Client: This site combines positively charged arginines and a histidine with a patch of leucines, isoleucine and alanines. How can a small binder satisfy the charged groups while also covering the greasy surface? The target is a bacterial PTS EIIA type-2 domain-containing protein, and the starting design is a 72-residue minibinder.

Target sequence: MKLHAMLDEGLVLPGLEARDRAGVLREMAGTLAARHGGELDAGLLDKLLKREELGTTAIGHGVAVPHCRAAGLRSPALLLGLSRDGVAFEATDGKPSHVFFLLVSPEDNPGEGLRLLAAIAALTRACRTLASKLLKAPTPAAVLKALRAEEEKSCG

Starting binder sequence: MFEELKEFIKIIKKEKMENQEVKIIMIDELSEDFKDNEEILKQLEKIKKVDLTDDNLDEYIKELEEIIEKNQ

The predicted pose of the binder on its target:
Amino acid sequence: MKLHAMLDEGLVLPGLEARDRAGVLREMAGTLAARHGGELDAGLLDKLLKREELGTTAIGHGVAVPHCRAAGLRSPALLLGLSRDGVAFEATDGKPSHVFFLLVSPEDNPGEGLRLLAAIAALTRACRTLASKLLKAPTPAAVLKALRAEEEKSCG
Amino acid sequence: MFEELKEFIKIIKKEKMENQEVKIIMIDELSEDFKDNEEILKQLEKIKKVDLTDDNLDEYIKELEEIIEKNQ
């Protein structure tokens, strides 16, 4: 599964305005829902907030994976958001998160959600400087190009 | 239902799950999906609480695989 193939320039937010966890989720959920029309409903933000209540989705090295499931979704949806200054996301290392992979998976295929979480984790482990590399990119197109380059290196 | 657990096992084996944060994230998802299965929940809690290493990984995975086999 190639993460960059799930994205286009409209699914990359290169400069999140939000400065807290709920704000990040609101900003990203709004963009993703707008791109997916009737497949994602107004309840998306509430589902994301409830998932974070179970425990942080920060996975270290400046990366977080806010995620949930949606009943009306036929295939996974991905959005990439960048916070230049970082947002407190309760990471175990105590550092702010800068790279946010918002993942919404079909309710009918929970195994696929796990595979995508694993893919994001593997990329982050293979490229411990992923956040700094993506943050250097000034545009959605440049961010996507940088992501593709790192993903192609880690997947061989 | 058990296909999700089989996928988790594949991921844990492949990734050698040294990243505790990702392990915990996945276990929280699985625990919601299997909230009515006490045997599975108990094993997931064991896995959640330990630092998985190359030395102990197979033991914890084997126990989970045995639970799946008994319930198929």

Consultant: It has to match each side chain to its surroundings in charge, size and shape. All the structures and binding effects I describe are computed predictions, not measurements. The starting binder meets the target mainly through its first two helices. Each candidate is compared with the baseline, meaning the best design up to that point.

Client: The first candidate combines M26W and E29Q in the binder's second helix. M26 rests against target L114, L117 and A118, while E29 forms salt bridges with target R51 and R69 and a hydrogen bond with H67. How does it fare?

Consultant: It ranks far lower. W26 meets the same target residues as the methionine, but Q29 keeps only a contact with R69, without the salt bridges or hydrogen bond. Losing the charge is a plausible cause, though the bulky tryptophan may also fit poorly. The two effects cannot be separated here.

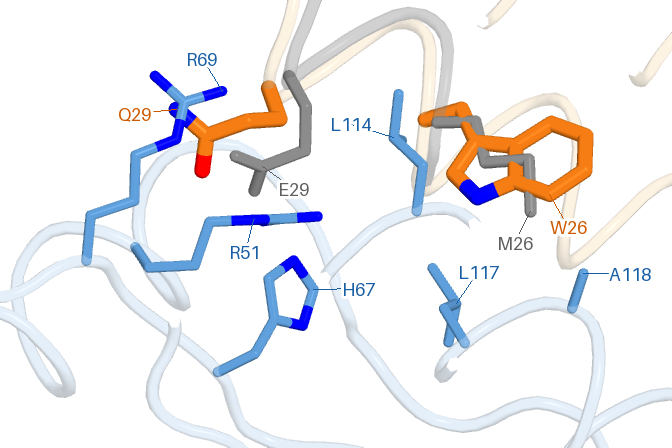
M26W and E29Q are shown near target R51, H67, R69, L114, L117 and A118, with old side chains gray, new ones orange and target residues blue. The close-ups each come from a single predicted structure, whose polar contacts are dashed; the text follows the consensus of the predictions, so the two can differ.

Client: What about E38P, in the binder's third helix? The glutamate has no lasting contact with the target.

Consultant: Computed binding is essentially unchanged. The proline also stays clear of the target. Proline can disrupt a helix, but this position seems to tolerate it.

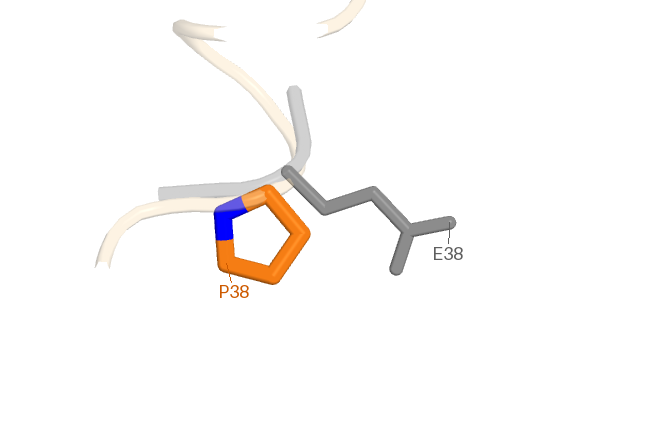
E38P is shown with no target residue close enough to draw.

Client: Next is D28I, in the second helix, where the aspartate only grazes target R51 and L54.

Consultant: This one outperforms the baseline in silico and replaces it. I28 settles against R51 and L54, and binder N19 gains a hydrogen bond to the backbone of target I59. The leucine and the hydrocarbon stretch of the arginine probably suit isoleucine better than a short, charged side chain.

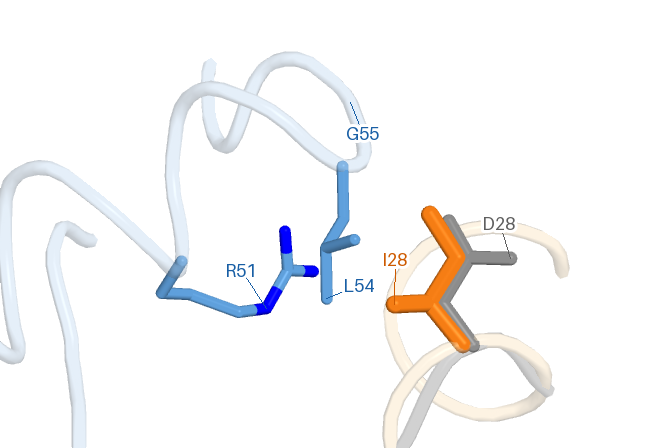
D28I is shown beside target R51, L54 and G55.

Client: And I28Q, which swaps that isoleucine, nestled against target R51 and L54, for a polar residue?

Consultant: The two rank about level, so I28 stays. Q28 hydrogen-bonds to R51 and to the backbone of L54, while binder E18 loses a contact with target R125. Polar bonds apparently can stand in for nonpolar contact here. What both residues offer over aspartate may be a neutral side chain that engages this edge more fully.

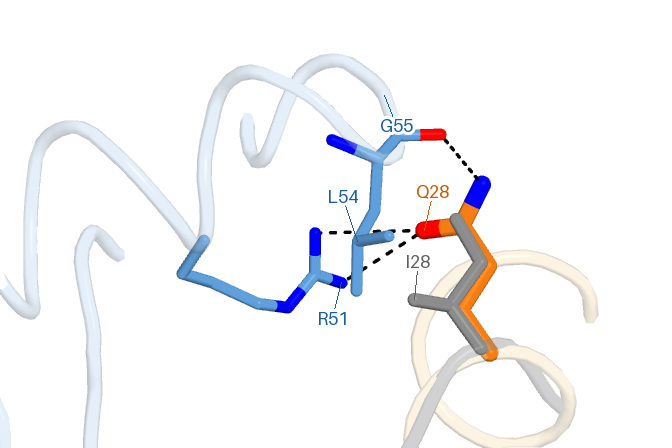
I28Q is shown with target R51, L54 and G55.

Client: In the binder's first helix, E4 makes a salt bridge with target R69 and lies against P110 and L114. What does E4Q do?

Consultant: It makes little difference to predicted binding, and the baseline stands. Q4 retains only the P110 contact. That suggests this salt bridge contributes little, perhaps because binder E29 and D33 also pair with R69.

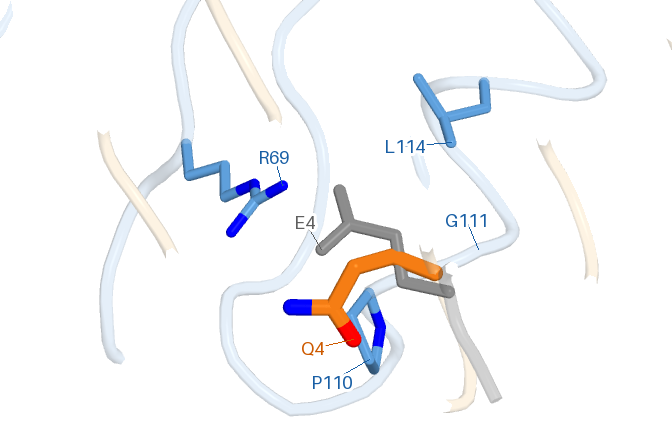
E4Q is shown near target R69, P110, G111 and L114.

Client: Now take E29P. The glutamate is the one bridging target R51 and R69 and hydrogen-bonding to H67.

Consultant: Computed binding goes down sharply. P29 merely brushes H67 and R69. Binder E32 also loses touch with target L54, and binder E18 with target R125. The loss of the carboxylate probably matters, and proline may distort this helix too, since it lacks the backbone hydrogen that a helix uses for bonding.

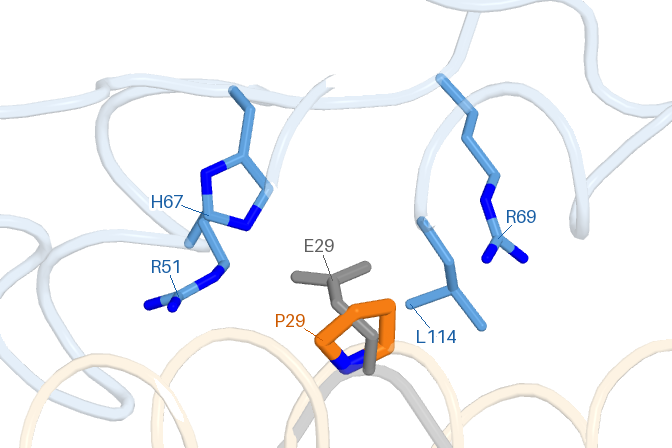
E29P is shown among target R51, H67, R69 and L114.

Client: E4D keeps the charge at position 4 on a shorter side chain. The baseline glutamate reaches target R69, P110 and L114. What happens?

Consultant: The candidate scores below the baseline. D4 touches P110 and hydrogen-bonds to the backbone of target G111, but no longer reaches R69 or L114. Glutamine gave up those same contacts without penalty, so their loss does not explain the result. Aspartate's poorer fit to a helix, or a charge held near the target backbone, might be responsible.

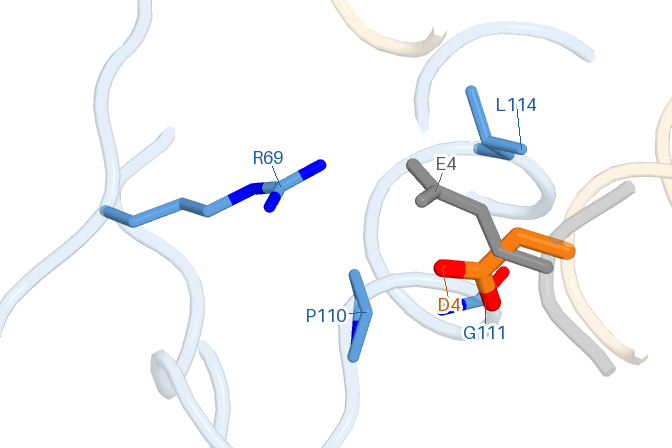
E4D is shown beside target R69, P110, G111 and L114.

Client: What about I25H? This second-helix isoleucine sits against T57, in a target loop.

Consultant: It underperforms badly in silico. H25 still touches T57, hydrogen-bonds to its backbone and reaches target H67. Binder V22 gains a contact with target L117, while binder E21 loses one with target T92. The contacts alone do not account for such a drop, but a polar ring may be costly to bury where a compact, nonpolar side chain fits.

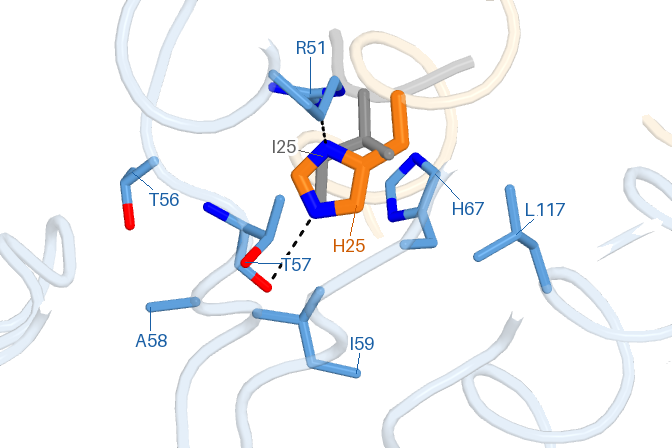
I25H is shown with target R51, T56, T57, A58, I59, H67 and L117.

Client: The next candidate pairs N19L with M26Y. N19, in a binder loop, hydrogen-bonds to the backbone of target I59, and M26 covers target L114, L117 and A118.

Consultant: It is expected to be a much weaker binder. L19 cannot make that hydrogen bond and only skims target A121 and R125. Y26 contacts L117 and A118 and hydrogen-bonds to the A118 backbone, but leaves L114, which binder E29 now touches. Both candidates with an aromatic ring at 26 fare poorly, hinting that flexible methionine fits better. Each carries another change, however, so the ring cannot take sole blame.

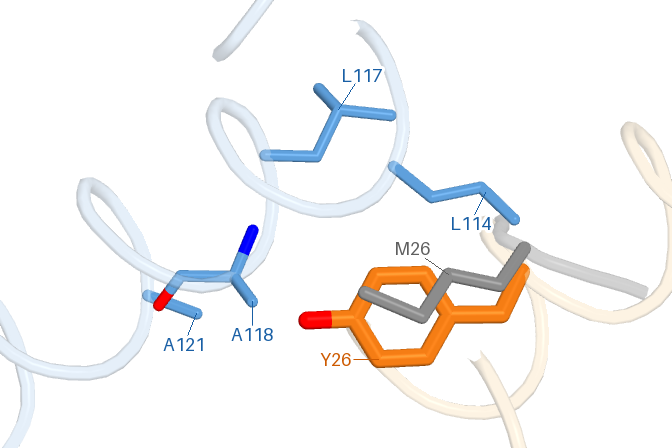
M26Y is shown against target L114, L117, A118 and A121.

Client: How about E29L, putting a nonpolar residue in place of the glutamate that engages target R51, H67 and R69?

Consultant: That scores far below the baseline. L29 contacts target L114 instead, and the binder shifts position. Binder E21, I24 and I25 pick up target A122, I59 and L117, respectively. Meanwhile binder E7 and I11 lose their contacts with target R115 and A118, and the N19 hydrogen bond disappears. I infer that an acid at 29 helps hold the whole binder in register.

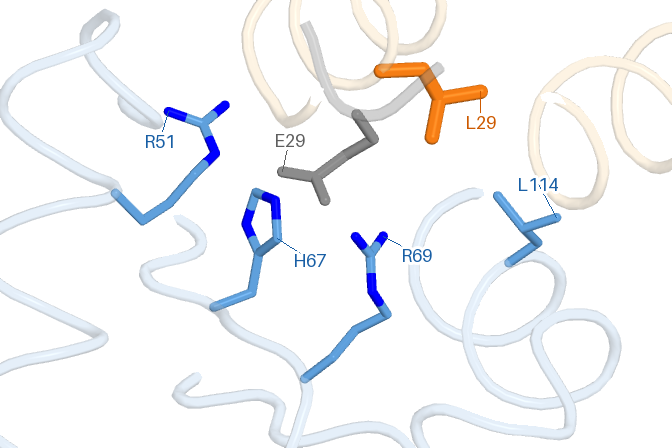
E29L is shown near target R51, H67, R69 and L114.

Client: And E29D? It shortens that same link to target R51, H67 and R69 by one carbon.

Consultant: Computed binding goes up, and this becomes the baseline, carrying I28 and D29. The aspartate keeps the R51 salt bridge and the H67 hydrogen bond but gives up R69. The backbone of binder I25 also gains a hydrogen bond to R51. The shorter acid may let the helix sit more snugly. Together with the proline and leucine results, this points to a need for a carboxylate serving R51 and H67.

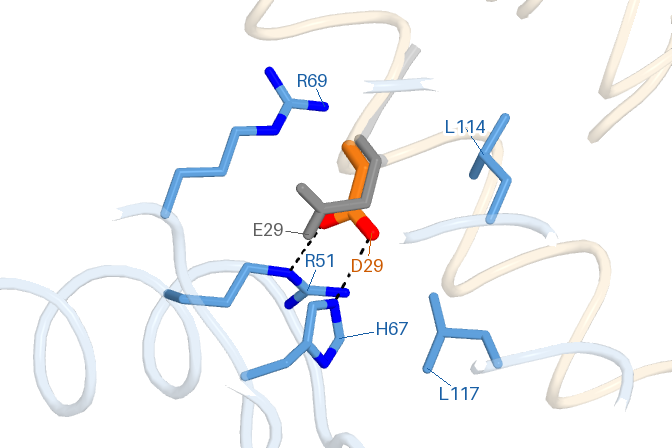
E29D is shown with target R51, H67, R69, L114 and L117.

Client: Next come E4G and V22M together. E4 has its contacts with target R69, P110 and L114, and V22, in the second helix, touches target I59 and A121.

Consultant: The pair ranks higher, and both changes join the baseline. G4 is left with faint contact to P110 and L114. M22 keeps I59 and A121 and extends to target V65 and L117. A longer, flexible side chain filling that hydrophobic patch is an appealing explanation, but neither change appears alone, so glycine may contribute as well.

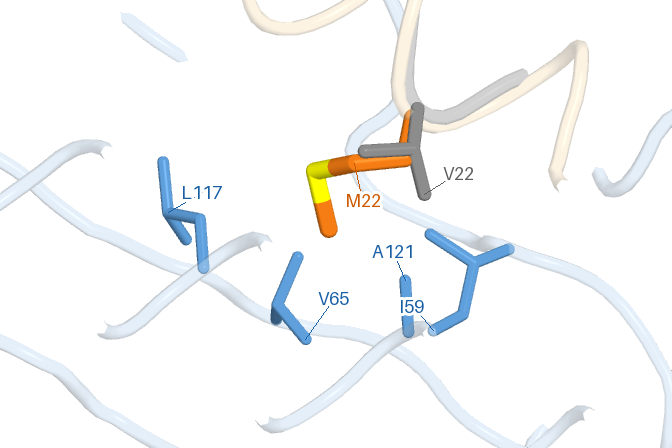
V22M is shown among target I59, V65, L117 and A121.

Client: What of E18K with E21Q? Binder loop residue E18 forms a salt bridge with target R125, and E21, in the second helix, lies against target I59 and T92.

Consultant: The candidate scores about even with the baseline, and neither change is kept. K18 still touches R125 without the salt bridge, and Q21 holds I59 but not T92. Neither negative charge appears essential, although the changes could be offsetting each other.

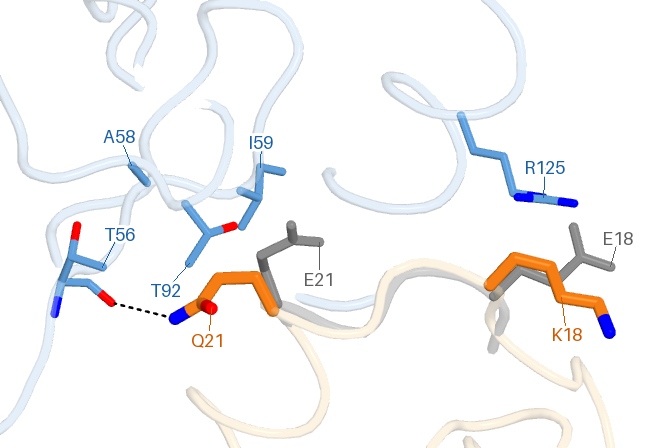
E18K and E21Q are shown near target T56, A58, I59, T92 and R125.

Client: Then what does E18K do alone, reversing the charge that pairs with target R125?

Consultant: Predicted binding again holds steady, so E18 remains. K18 lies alongside R125 and hydrogen-bonds to it through the binder backbone. The salt bridge seems dispensable, perhaps because water weakens charge interactions at the rim of an interface.

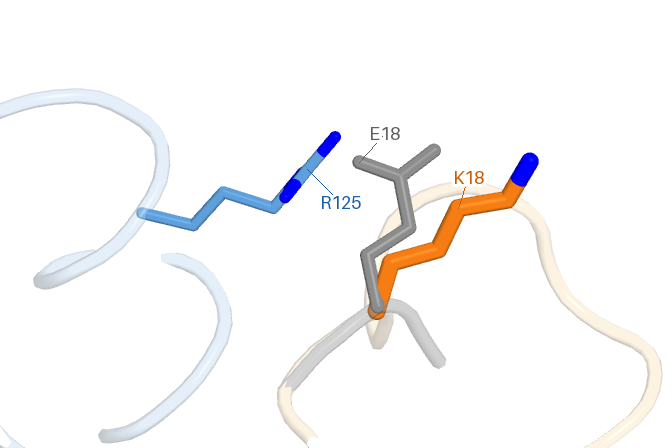
E18K is shown beside target R125.

Client: In the first helix, I11 rests on target L114 and A118. How does I11L compare?

Consultant: It ranks about the same and is not carried forward. Leucine meets the same target residues, which suggests that this spot accepts either branching pattern in a nonpolar side chain of this size.

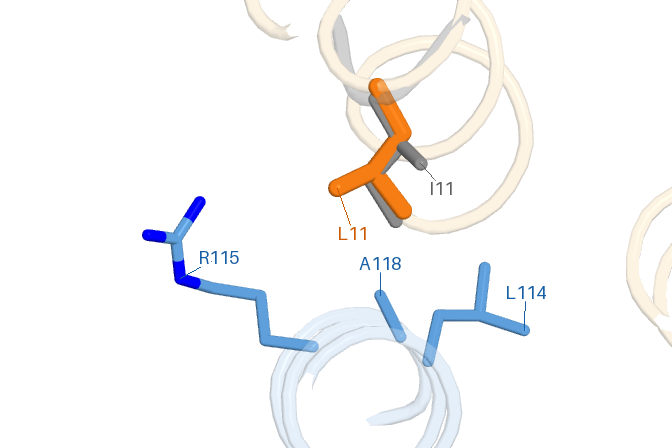
I11L is shown with target L114, R115 and A118.

Client: And I12Y, next door, where the isoleucine makes no consistent contact with the target?

Consultant: There is no clear movement in computed binding. The tyrosine finds no target partner either, so its larger ring seems to add nothing to the interface.

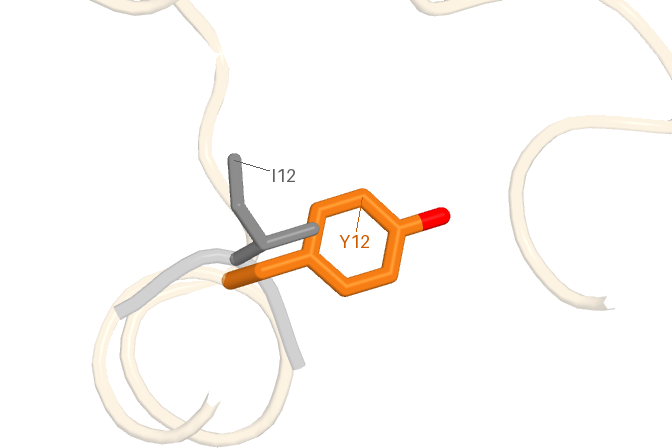
I12Y is shown without target residues, as none lies close enough.

Client: What about E66D, in the binder's fourth helix? That glutamate does not engage the target.

Consultant: It performs on a par with the baseline in silico. D66 is also out of contact. The same shortening mattered at positions 4 and 29, probably because those face the target.

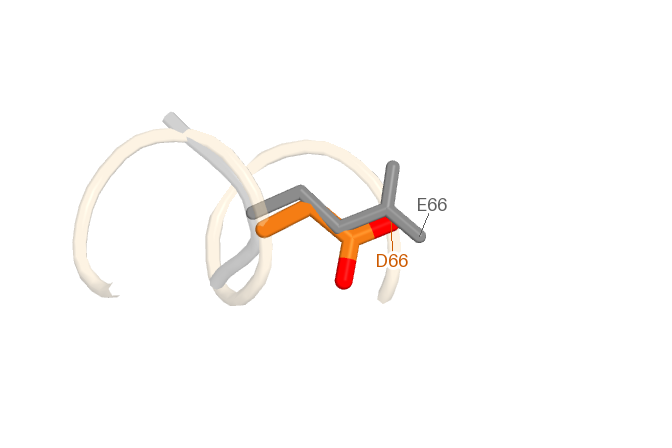
E66D is shown with no target residue near enough to include.

Client: And K49S, in the third helix, where the lysine has no regular partner on the target?

Consultant: The ranking hardly moves, and the baseline is retained. Serine makes no stable target contact either, so removing this positive charge appears to matter little.

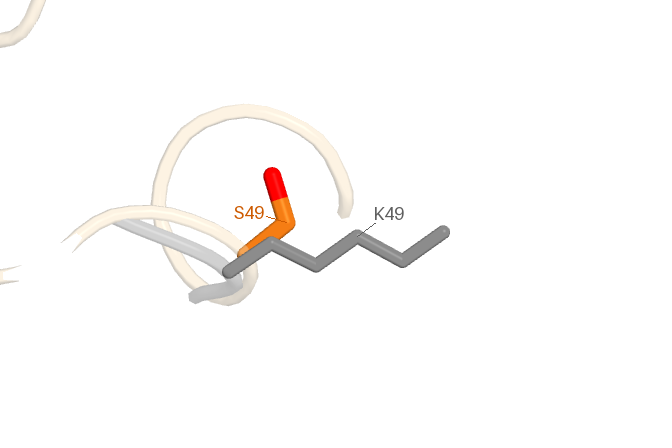
K49S is shown with no target residue within drawing range.

Client: Which design comes out best overall?

Consultant: The one carrying E4G, V22M, D28I and E29D. It is expected to be a much stronger binder than the starting design, and its interface is predicted with confidence.

Final binder sequence: MFEGLKEFIKIIKKEKMENQEMKIIMIIDLSEDFKDNEEILKQLEKIKKVDLTDDNLDEYIKELEEIIEKNQ

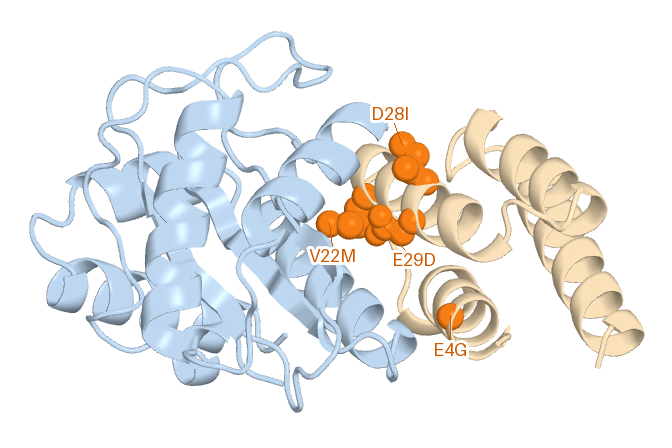
The final complex is shown with the target pale blue, the binder pale orange and the side chains that differ from the start as orange spheres.

Client: So what does this target want from a binder?

Consultant: The predictions favor an interface carried by the binder's second helix, with an acid at 29, preferably aspartate, facing target R51 and H67. Beside it, they favor isoleucine at 25 against target T57, and a neutral isoleucine or glutamine at 28 against target R51 and L54.

For the hydrophobic surface, they favor methionine at 22 reaching target I59, V65, L117 and A121, and methionine at 26 over target L114, L117 and A118, though both preferences rest on paired changes. Isoleucine and leucine serve equally at 11. Binder N19 bonds to the target I59 backbone, and binder E7 and D33 pair with target R115 and R69, but their individual worth is unknown.

The predictions argue against proline or leucine at 29, histidine at 25 and aspartate at 4 or 28, and more tentatively against glutamine at 29, leucine at 19 and aromatic rings at 26. The salt bridges from binder positions 4 and 18 look optional, and the changes away from the interface bring no predicted gain.